The target is deoxynucleotide monophosphate kinase, with the sequence MDREQMIIGLYSPAPQSGKSEVARELGKYGFVRKGFADALKAMIRPLLAAFGFAEVVIEKLVATGDGKETHLDAIGATPRYLMQTIGSDWGRQTINPDLWIKAVLNDARPDMLVIDDVRFPNEYDAIRAEGGQVWKVFRPGRAPTNQHPSEGLLEDREFDEVIVNDGSLFTLATKVRNALTGPF

The starting binder is a nanobody, numbered sequentially along its chain: QVQLQESGGGLVQAGGSLRLSCAASGNIYSDDVMGWYRQAPGKERELVAGIAYQDSTYYADSVKGRFTISRDNAKNTVYLQMNSLKPEDTAVYYCAVFDGFDYGDEYDEGYWGQGTQVTVSS

Here is the predicted structure of the unmutated complex.
Amino acid sequence: MDREQMIIGLYSPAPQSGKSEVARELGKYGFVRKGFADALKAMIRPLLAAFGFAEVVIEKLVATGDGKETHLDAIGATPRYLMQTIGSDWGRQTINPDLWIKAVLNDARPDMLVIDDVRFPNEYDAIRAEGGQVWKVFRPGRAPTNQHPSEGLLEDREFDEVIVNDGSLFTLATKVRNALTGPF
Amino acid sequence: QVQLQESGGGLVQAGGSLRLSCAASGNIYSDDVMGWYRQAPGKERELVAGIAYQDSTYYADSVKGRFTISRDNAKNTVYLQMNSLKPEDTAVYYCAVFDGFDYGDEYDEGYWGQGTQVTVSS
């Protein structure tokens, strides 16, 4: 009998569907949140620190949004360029196509793991190959015109749970609990 | 920054073909996610085709088998080959590019072209 281990990947067809709230609720049940980009971002931080950027600035430079597009004259590149060349040209193409997935899905991983940034078929497949589940988090009323192309890549896949985020945070928390305790 | 310009639209007879191109100013990386969208008069903009990591592709059911998305990162260009066109394919077509390493509950808004008109006559 293996120790209790559970991997849950969170997928959303649109931004702002509530994946972060679902991940936070899972944290109450002992899940540790990780993202597939975590290791890449962690590798870039000390380089930026060596160039004298303060930690609060580094957070803005690697975060989602406009900060990653800031040209850093001392380096000669944007944070986006650094992440793309290290993550893709080196990581996926030179080292291993699954490098960043394996950085999360390895034997040192937490027993209870939630991955809140599932976007691509190979991420979905890797989670399921480890015996994990993939949950879809959906908020009604999101316009199709904002559908991200990567979100269309998983719409024809089966999901172990579909969390409809159509109410209060209390309602969402109840749905997460029910999904975890399901039919037993 | 990435700026996008679509081309290749126009008037075509039903059953005909068009190839749309989307030229980017700035680098398109192999992990960037790219898509073609369309918006017909009075309708919502819809995702028509997408291409992502390892050239994984997506097609809306209405265009499967007729449209092909591709990219040439050396030319910073994304393509949509449209065959067997139908009058219901008439729309303004937009390309968009998104950062492939931008994860979490908040996606970037992407970089969008201004659109190119495709008109399919019966």

All structures and outcomes here are computed predictions, and none comes from a binding experiment.

Step 1. What does S56I/G104R/E106D do to the starting design? Binder S56 in CDR2 grazes target L153, while in CDR3, G104 brushes target K19 and D117, and E106 rests on Q16.

Result: Predicted binding is essentially unchanged, so the start remains the working design. Binder R104 forms salt bridges with target D38 and D116 but sits near the like-charged R33, and D106 loses Q16. Gains and losses may cancel.

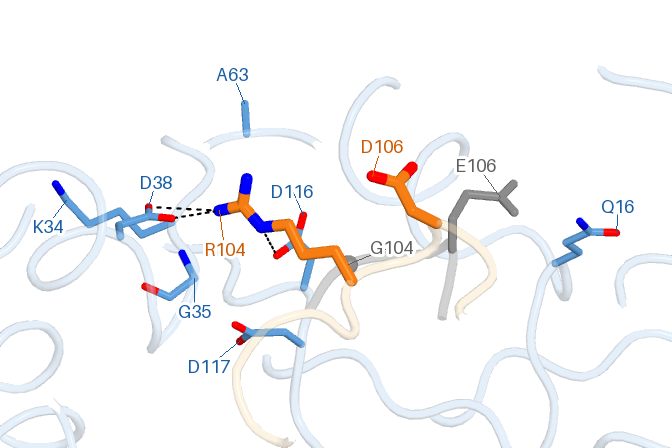
G104R/E106D near target Q16, D38, D116 and D117, with old side chains gray, new ones orange and target residues blue. The close-ups each come from a single predicted structure, whose polar contacts are dashed; the text follows the consensus of the predictions, so the two can differ.

Step 2. How does Y58W/E106H fare? Binder Y58 in CDR2 lies against target G152, and E106 against Q16.

Result: The predicted effect is neutral, and neither edit is kept. The larger W58 reaches target L153 and hydrogen bonds to the G152 backbone, but H106 only skims P15, possibly offsetting that gain.

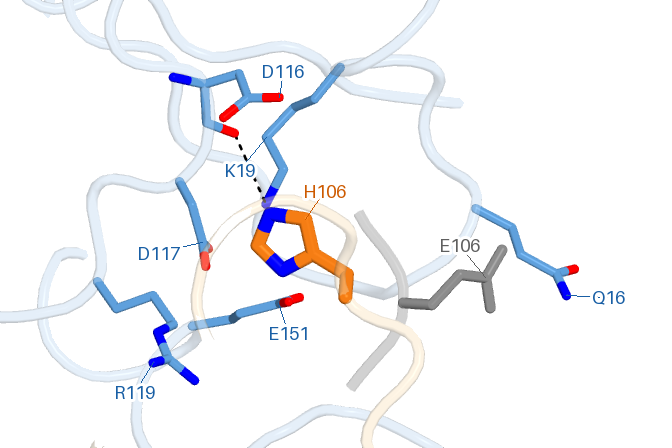
E106H with target Q16, K19, R119 and E151.

Step 3. What follows from Y107H/E109P in CDR3? Binder Y107 leans on target P15, and E109 has no lasting partner.

Result: Computed binding goes up, and both edits enter the working design. H107 packs against target H148 and E151, hydrogen bonding to the latter, while P109 meets E69. The new polar pairing may help, as may a stiffer loop with one less negative charge near that target glutamate.

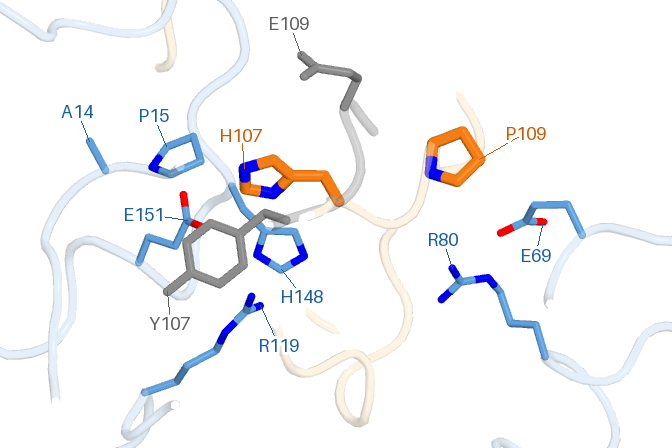
Y107H/E109P among target P15, E69, H148 and E151.

Step 4. What is the effect of D32G/D99E/Y103F? Binder D32 in CDR1 hydrogen bonds to target Q84. In CDR3, D99 forms a salt bridge with target R80 and touches Q84, while Y103 contacts F36, A37, D117 and F120 and hydrogen bonds to E123.

Result: Predicted binding is reduced, and the edits are dropped. E99 preserves the salt bridge, but G32 loses its partner and F103 shifts to target L40, M83 and Q84. Either the lost hydrogen bonds or the relocated ring could be responsible.

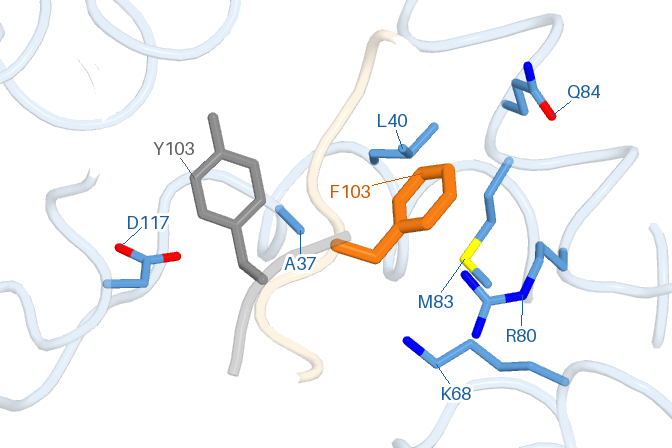
Y103F with target A37, L40, M83, Q84 and D117.

Step 5. How does the design respond to Y29F/G100P/G110L? Binder Y29 in CDR1 lies on target Q84, S88 and D89. In CDR3, G100 lightly touches target R92 and F120, and G110 has no stable contact.

Result: The predicted effect is positive, so all three are carried forward. F29 adds target Y81 and T85 to its contacts, L110 meets R80, and P100 makes only glancing contact. Broader packing on the target helix and a less flexible CDR3 are both plausible contributors.

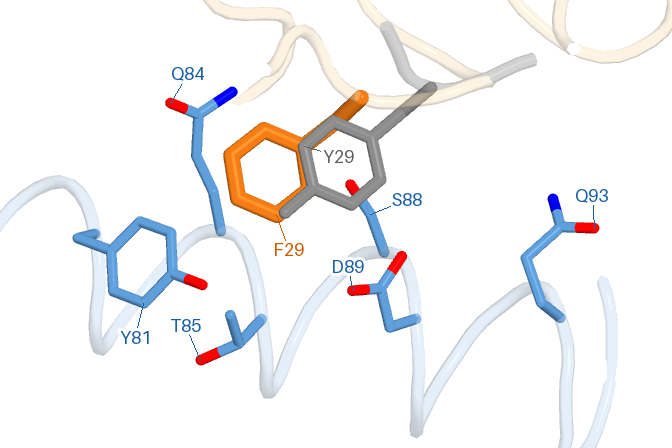
Y29F beside target Y81, Q84, T85, S88 and D89.

Step 6. What does M34F do on its own? Binder M34 in CDR1 only grazes target P149.

Result: Predicted binding is improved, and F34 joins the working design. Its own contact is just as faint, though binder N27 now reaches target Y81. The benefit may be indirect, through the ring supporting CDR1 from within the nanobody.

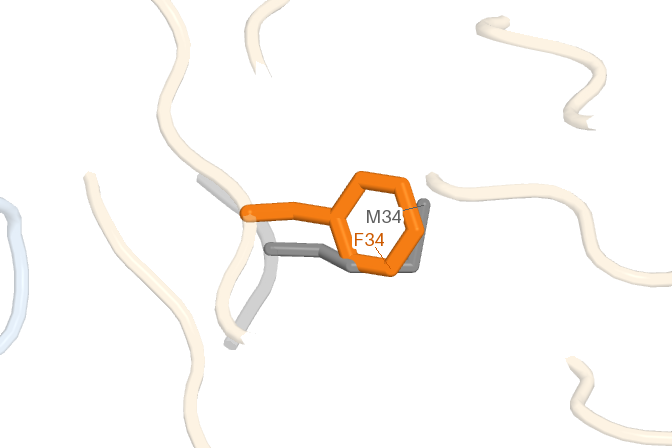
M34F, with no target residue near enough to draw.

Step 7. What happens with G104Q? The backbone of binder G104 hydrogen bonds to target D117 and R119.

Result: Computed binding goes down, so glycine stays. Q104 loses both bonds and merely brushes target A63 and T64, while binder Y53 loses contacts with R92, F120 and N122. Glycine may allow a useful backbone shape. Arginine was tolerated here in step 1, but it brought salt bridges and came with other edits.

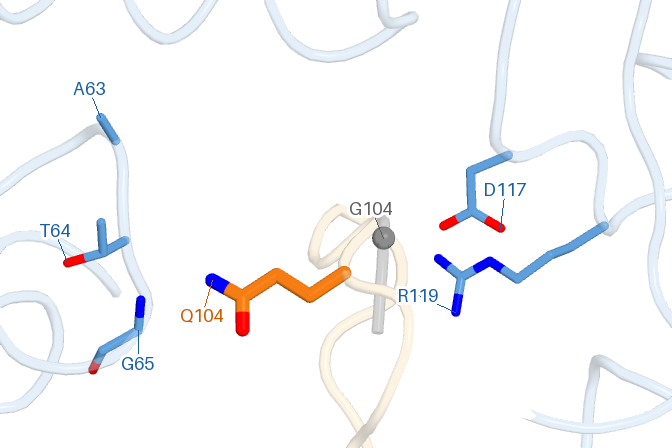
G104Q with target A63, T64, D117 and R119.

Step 8. Where does Q54G/F98G/Y103N lead? Binder Q54 in CDR2 skims target N122, and F98 in CDR3 rests on H148 and P149. Y103 contacts target F36, A37, D117 and R119 and hydrogen bonds to E123.

Result: Predicted binding is improved, and the working design takes all three. The new residues make faint contacts at most, but binder V33 gains target S150, P100 settles on F120, and the D99 backbone hydrogen bonds to H148. Removing bulk may let these neighbours seat better, although no single edit can be credited.

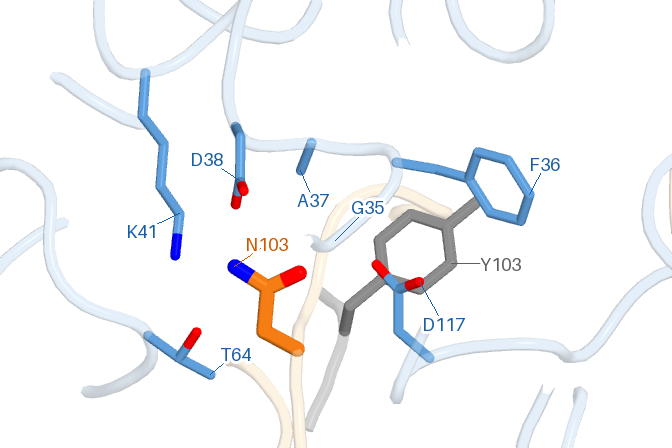
Y103N among target G35, D38, K41, T64 and D117.

Step 9. What comes of D31E, which lengthens a CDR1 side chain? Binder D31 packs against and hydrogen bonds to target S88, and forms a salt bridge with R92.

Result: The predicted effect is negative, and D31 is retained. E31 keeps these interactions, so its own contacts do not explain the drop. The extra length may displace other residues, since binder F29 loses target S88, D99 loses R80 and P109 loses E69.

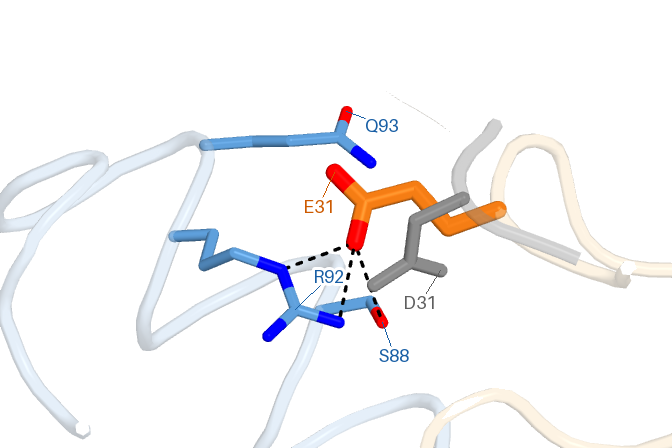
D31E beside target S88, R92 and Q93.

Step 10. And D31L, which puts a hydrophobic side chain at the same site between target S88 and R92?

Result: Predicted binding is reduced, so the edit is discarded. L31 touches both residues but can form neither the hydrogen bond nor the salt bridge. Together with step 9, this suggests that both the charge and the short reach of aspartate matter.

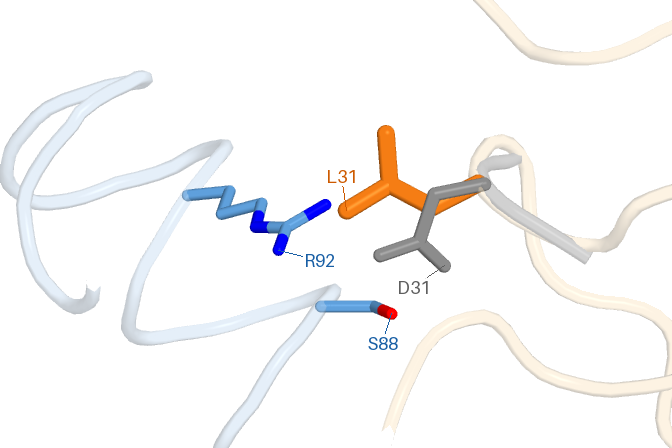
D31L beside target S88 and R92.

Step 11. How does F29Y/Y111W compare with the working design? Binder F29 spans target Y81, Q84, T85, S88 and D89. Y111 in CDR3 packs on target E69 and R80 and hydrogen bonds to E69.

Result: Computed binding goes down, and neither edit is adopted. Y29 loses target Y81, and W111 keeps R80 but loses E69. The hydroxyl may be unwelcome at 29, useful at 111, or both.

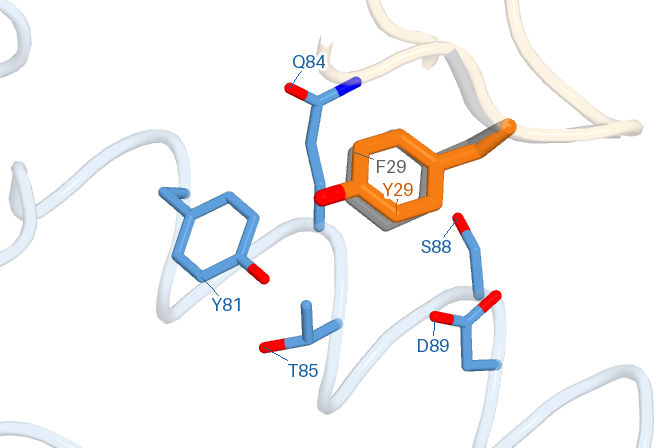
F29Y with target Y81, Q84, T85, S88 and D89.

Step 12. What does S56T/D105S/Y111F bring? Binder S56 touches target P121, and Y111 hydrogen bonds to E69. D105 in CDR3 nestles against target Q16, G18 and K19, hydrogen bonding to the backbones of Q16, K19 and S20 and to the S20 side chain.

Result: The predicted effect is negative, and the set is dropped. T56 adds target L153, but S105 loses the hydrogen-bond network and F111 cannot hydrogen bond to E69. Aspartate suits the backbone NH groups at the start of a helix, so its removal is a likely, though not isolated, cause.

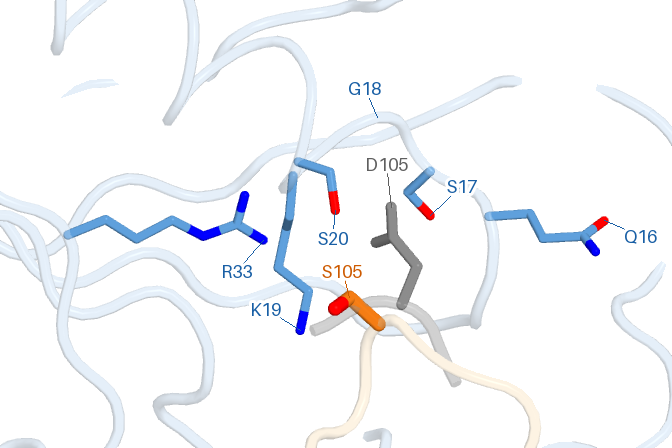
D105S by target Q16, G18, K19, S20 and R33.

Step 13. What happens when CDR1 receives F29I/D32Y/F34Q? Binder F29 covers the target helix from Y81 to D89, D32 hydrogen bonds to Q84, and F34 grazes P149.

Result: Predicted binding is sharply reduced, and the working design stands. I29 loses target Y81 and D89, Y32 loses the hydrogen bond, and binder S30 no longer bonds to Q93. Q34 still grazes P149 but replaces the ring favored in step 6. Together, the edits probably unsettle CDR1.

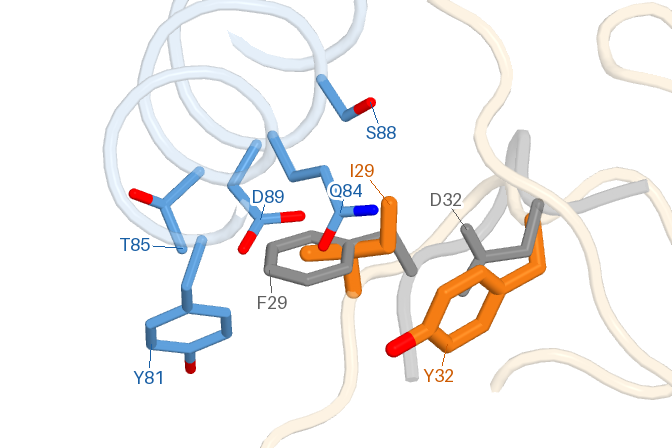
F29I/D32Y along target Y81, Q84, T85, S88 and D89.

Step 14. How does V33I/Y53I/F101Y turn out? Binder V33 in CDR1 contacts target F120, H148, P149 and S150. Y53 in CDR2 lies on target R92, F120 and N122, hydrogen bonding to N122. F101 in CDR3 sits among target L40, G87, R92 and W100.

Result: Computed binding stays about level, and the edits are not kept. Y101 adds hydrogen bonds to target G87, S88 and R92 but loses W100, while I33 loses H148 and I53 only brushes R92. The new bonds may compensate for the lost packing.

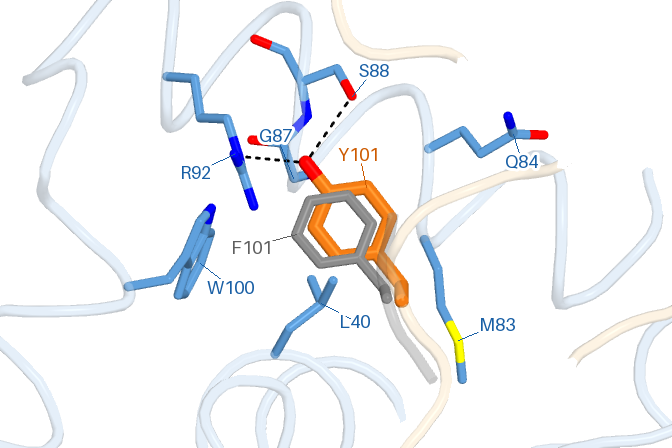
F101Y among target L40, G87, S88, R92 and W100.

Step 15. What is the outcome of F29H/Y53H? Binder F29 lies along target Y81 to D89, and Y53 contacts R92, F120 and N122.

Result: Predicted binding is reduced, so both original rings remain. H29 retains only target Q84, and H53 only F120. The smaller, polar histidine rings probably cover these surfaces less well.

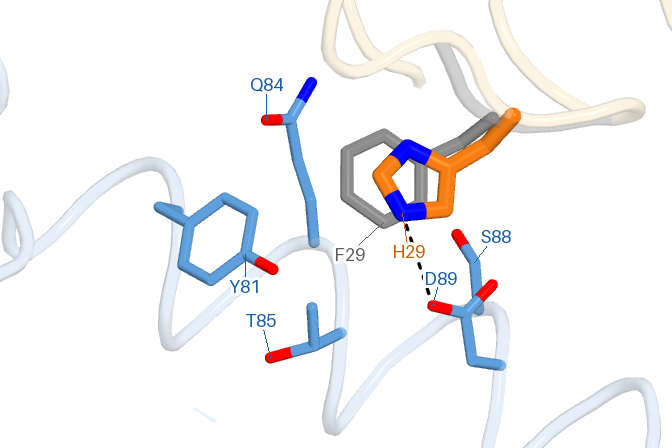
F29H with target Y81, Q84, T85, S88 and D89.

Step 16. What does D99Y/F101S do? Binder D99 touches target R80 and Q84, and its backbone bonds to H148. F101 packs among target L40, G87, R92 and W100, with a backbone bond to K68.

Result: Computed binding goes down steeply, and both edits are rejected. Y99 keeps the same partners, whereas S101 leaves the pocket and only skims target R119 and S150. Losing the aromatic anchor is the likelier cause, though the lost charge at 99 may contribute.

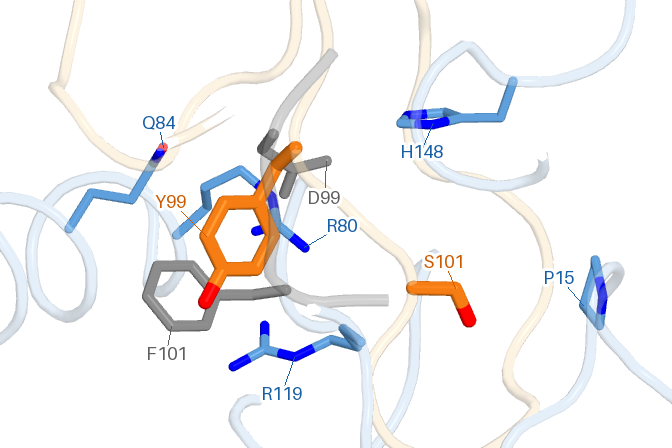
D99Y/F101S near target R80, Q84, R119 and H148, with the old binder laid onto the new pose.

The best design is the one from step 8, carrying Y29F/M34F/Q54G/F98G/G100P/Y103N/Y107H/E109P/G110L. Its predicted binding is far better than the start's, and its interface is modelled with confidence.

Its sequence is QVQLQESGGGLVQAGGSLRLSCAASGNIFSDDVFGWYRQAPGKERELVAGIAYGDSTYYADSVKGRFTISRDNAKNTVYLQMNSLKPEDTAVYYCAVGDPFDNGDEHDPLYWGQGTQVTVSS

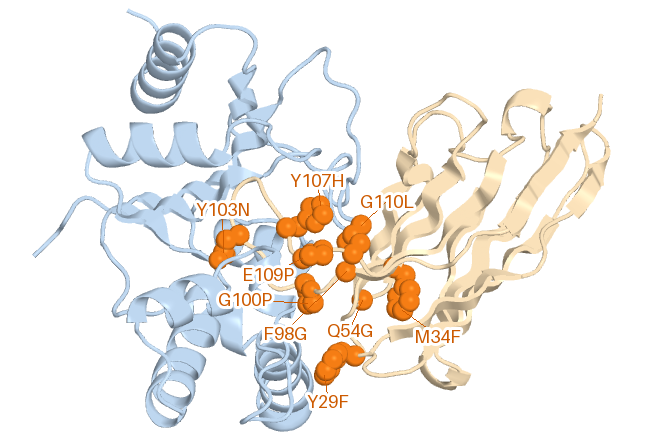
The whole final complex, with the target pale blue, the binder pale orange and side chains that differ from the start as orange spheres.

The predictions favor an aromatic ring at binder position 101, in the target pocket of L40, G87, R92 and W100, and phenylalanine at 29, along the helix bearing Y81 to D89. They also favor phenylalanine at 34, apparently as internal support. The preferred polar anchors are binder D31 against target S88 and R92, D32 against Q84, D105 against Q16 to S20, and Y111 against E69. Binder V33 and Y53 cover the area around target F120.

In CDR3, the predictions favor keeping G104 and adding P100, H107, P109 and L110, with small residues at 98 and 103, though these additions were tested only in groups. They argue against lengthening or neutralizing D31, placing glutamine at 104, shrinking the rings at 29 and 101, or stripping away the polar anchors.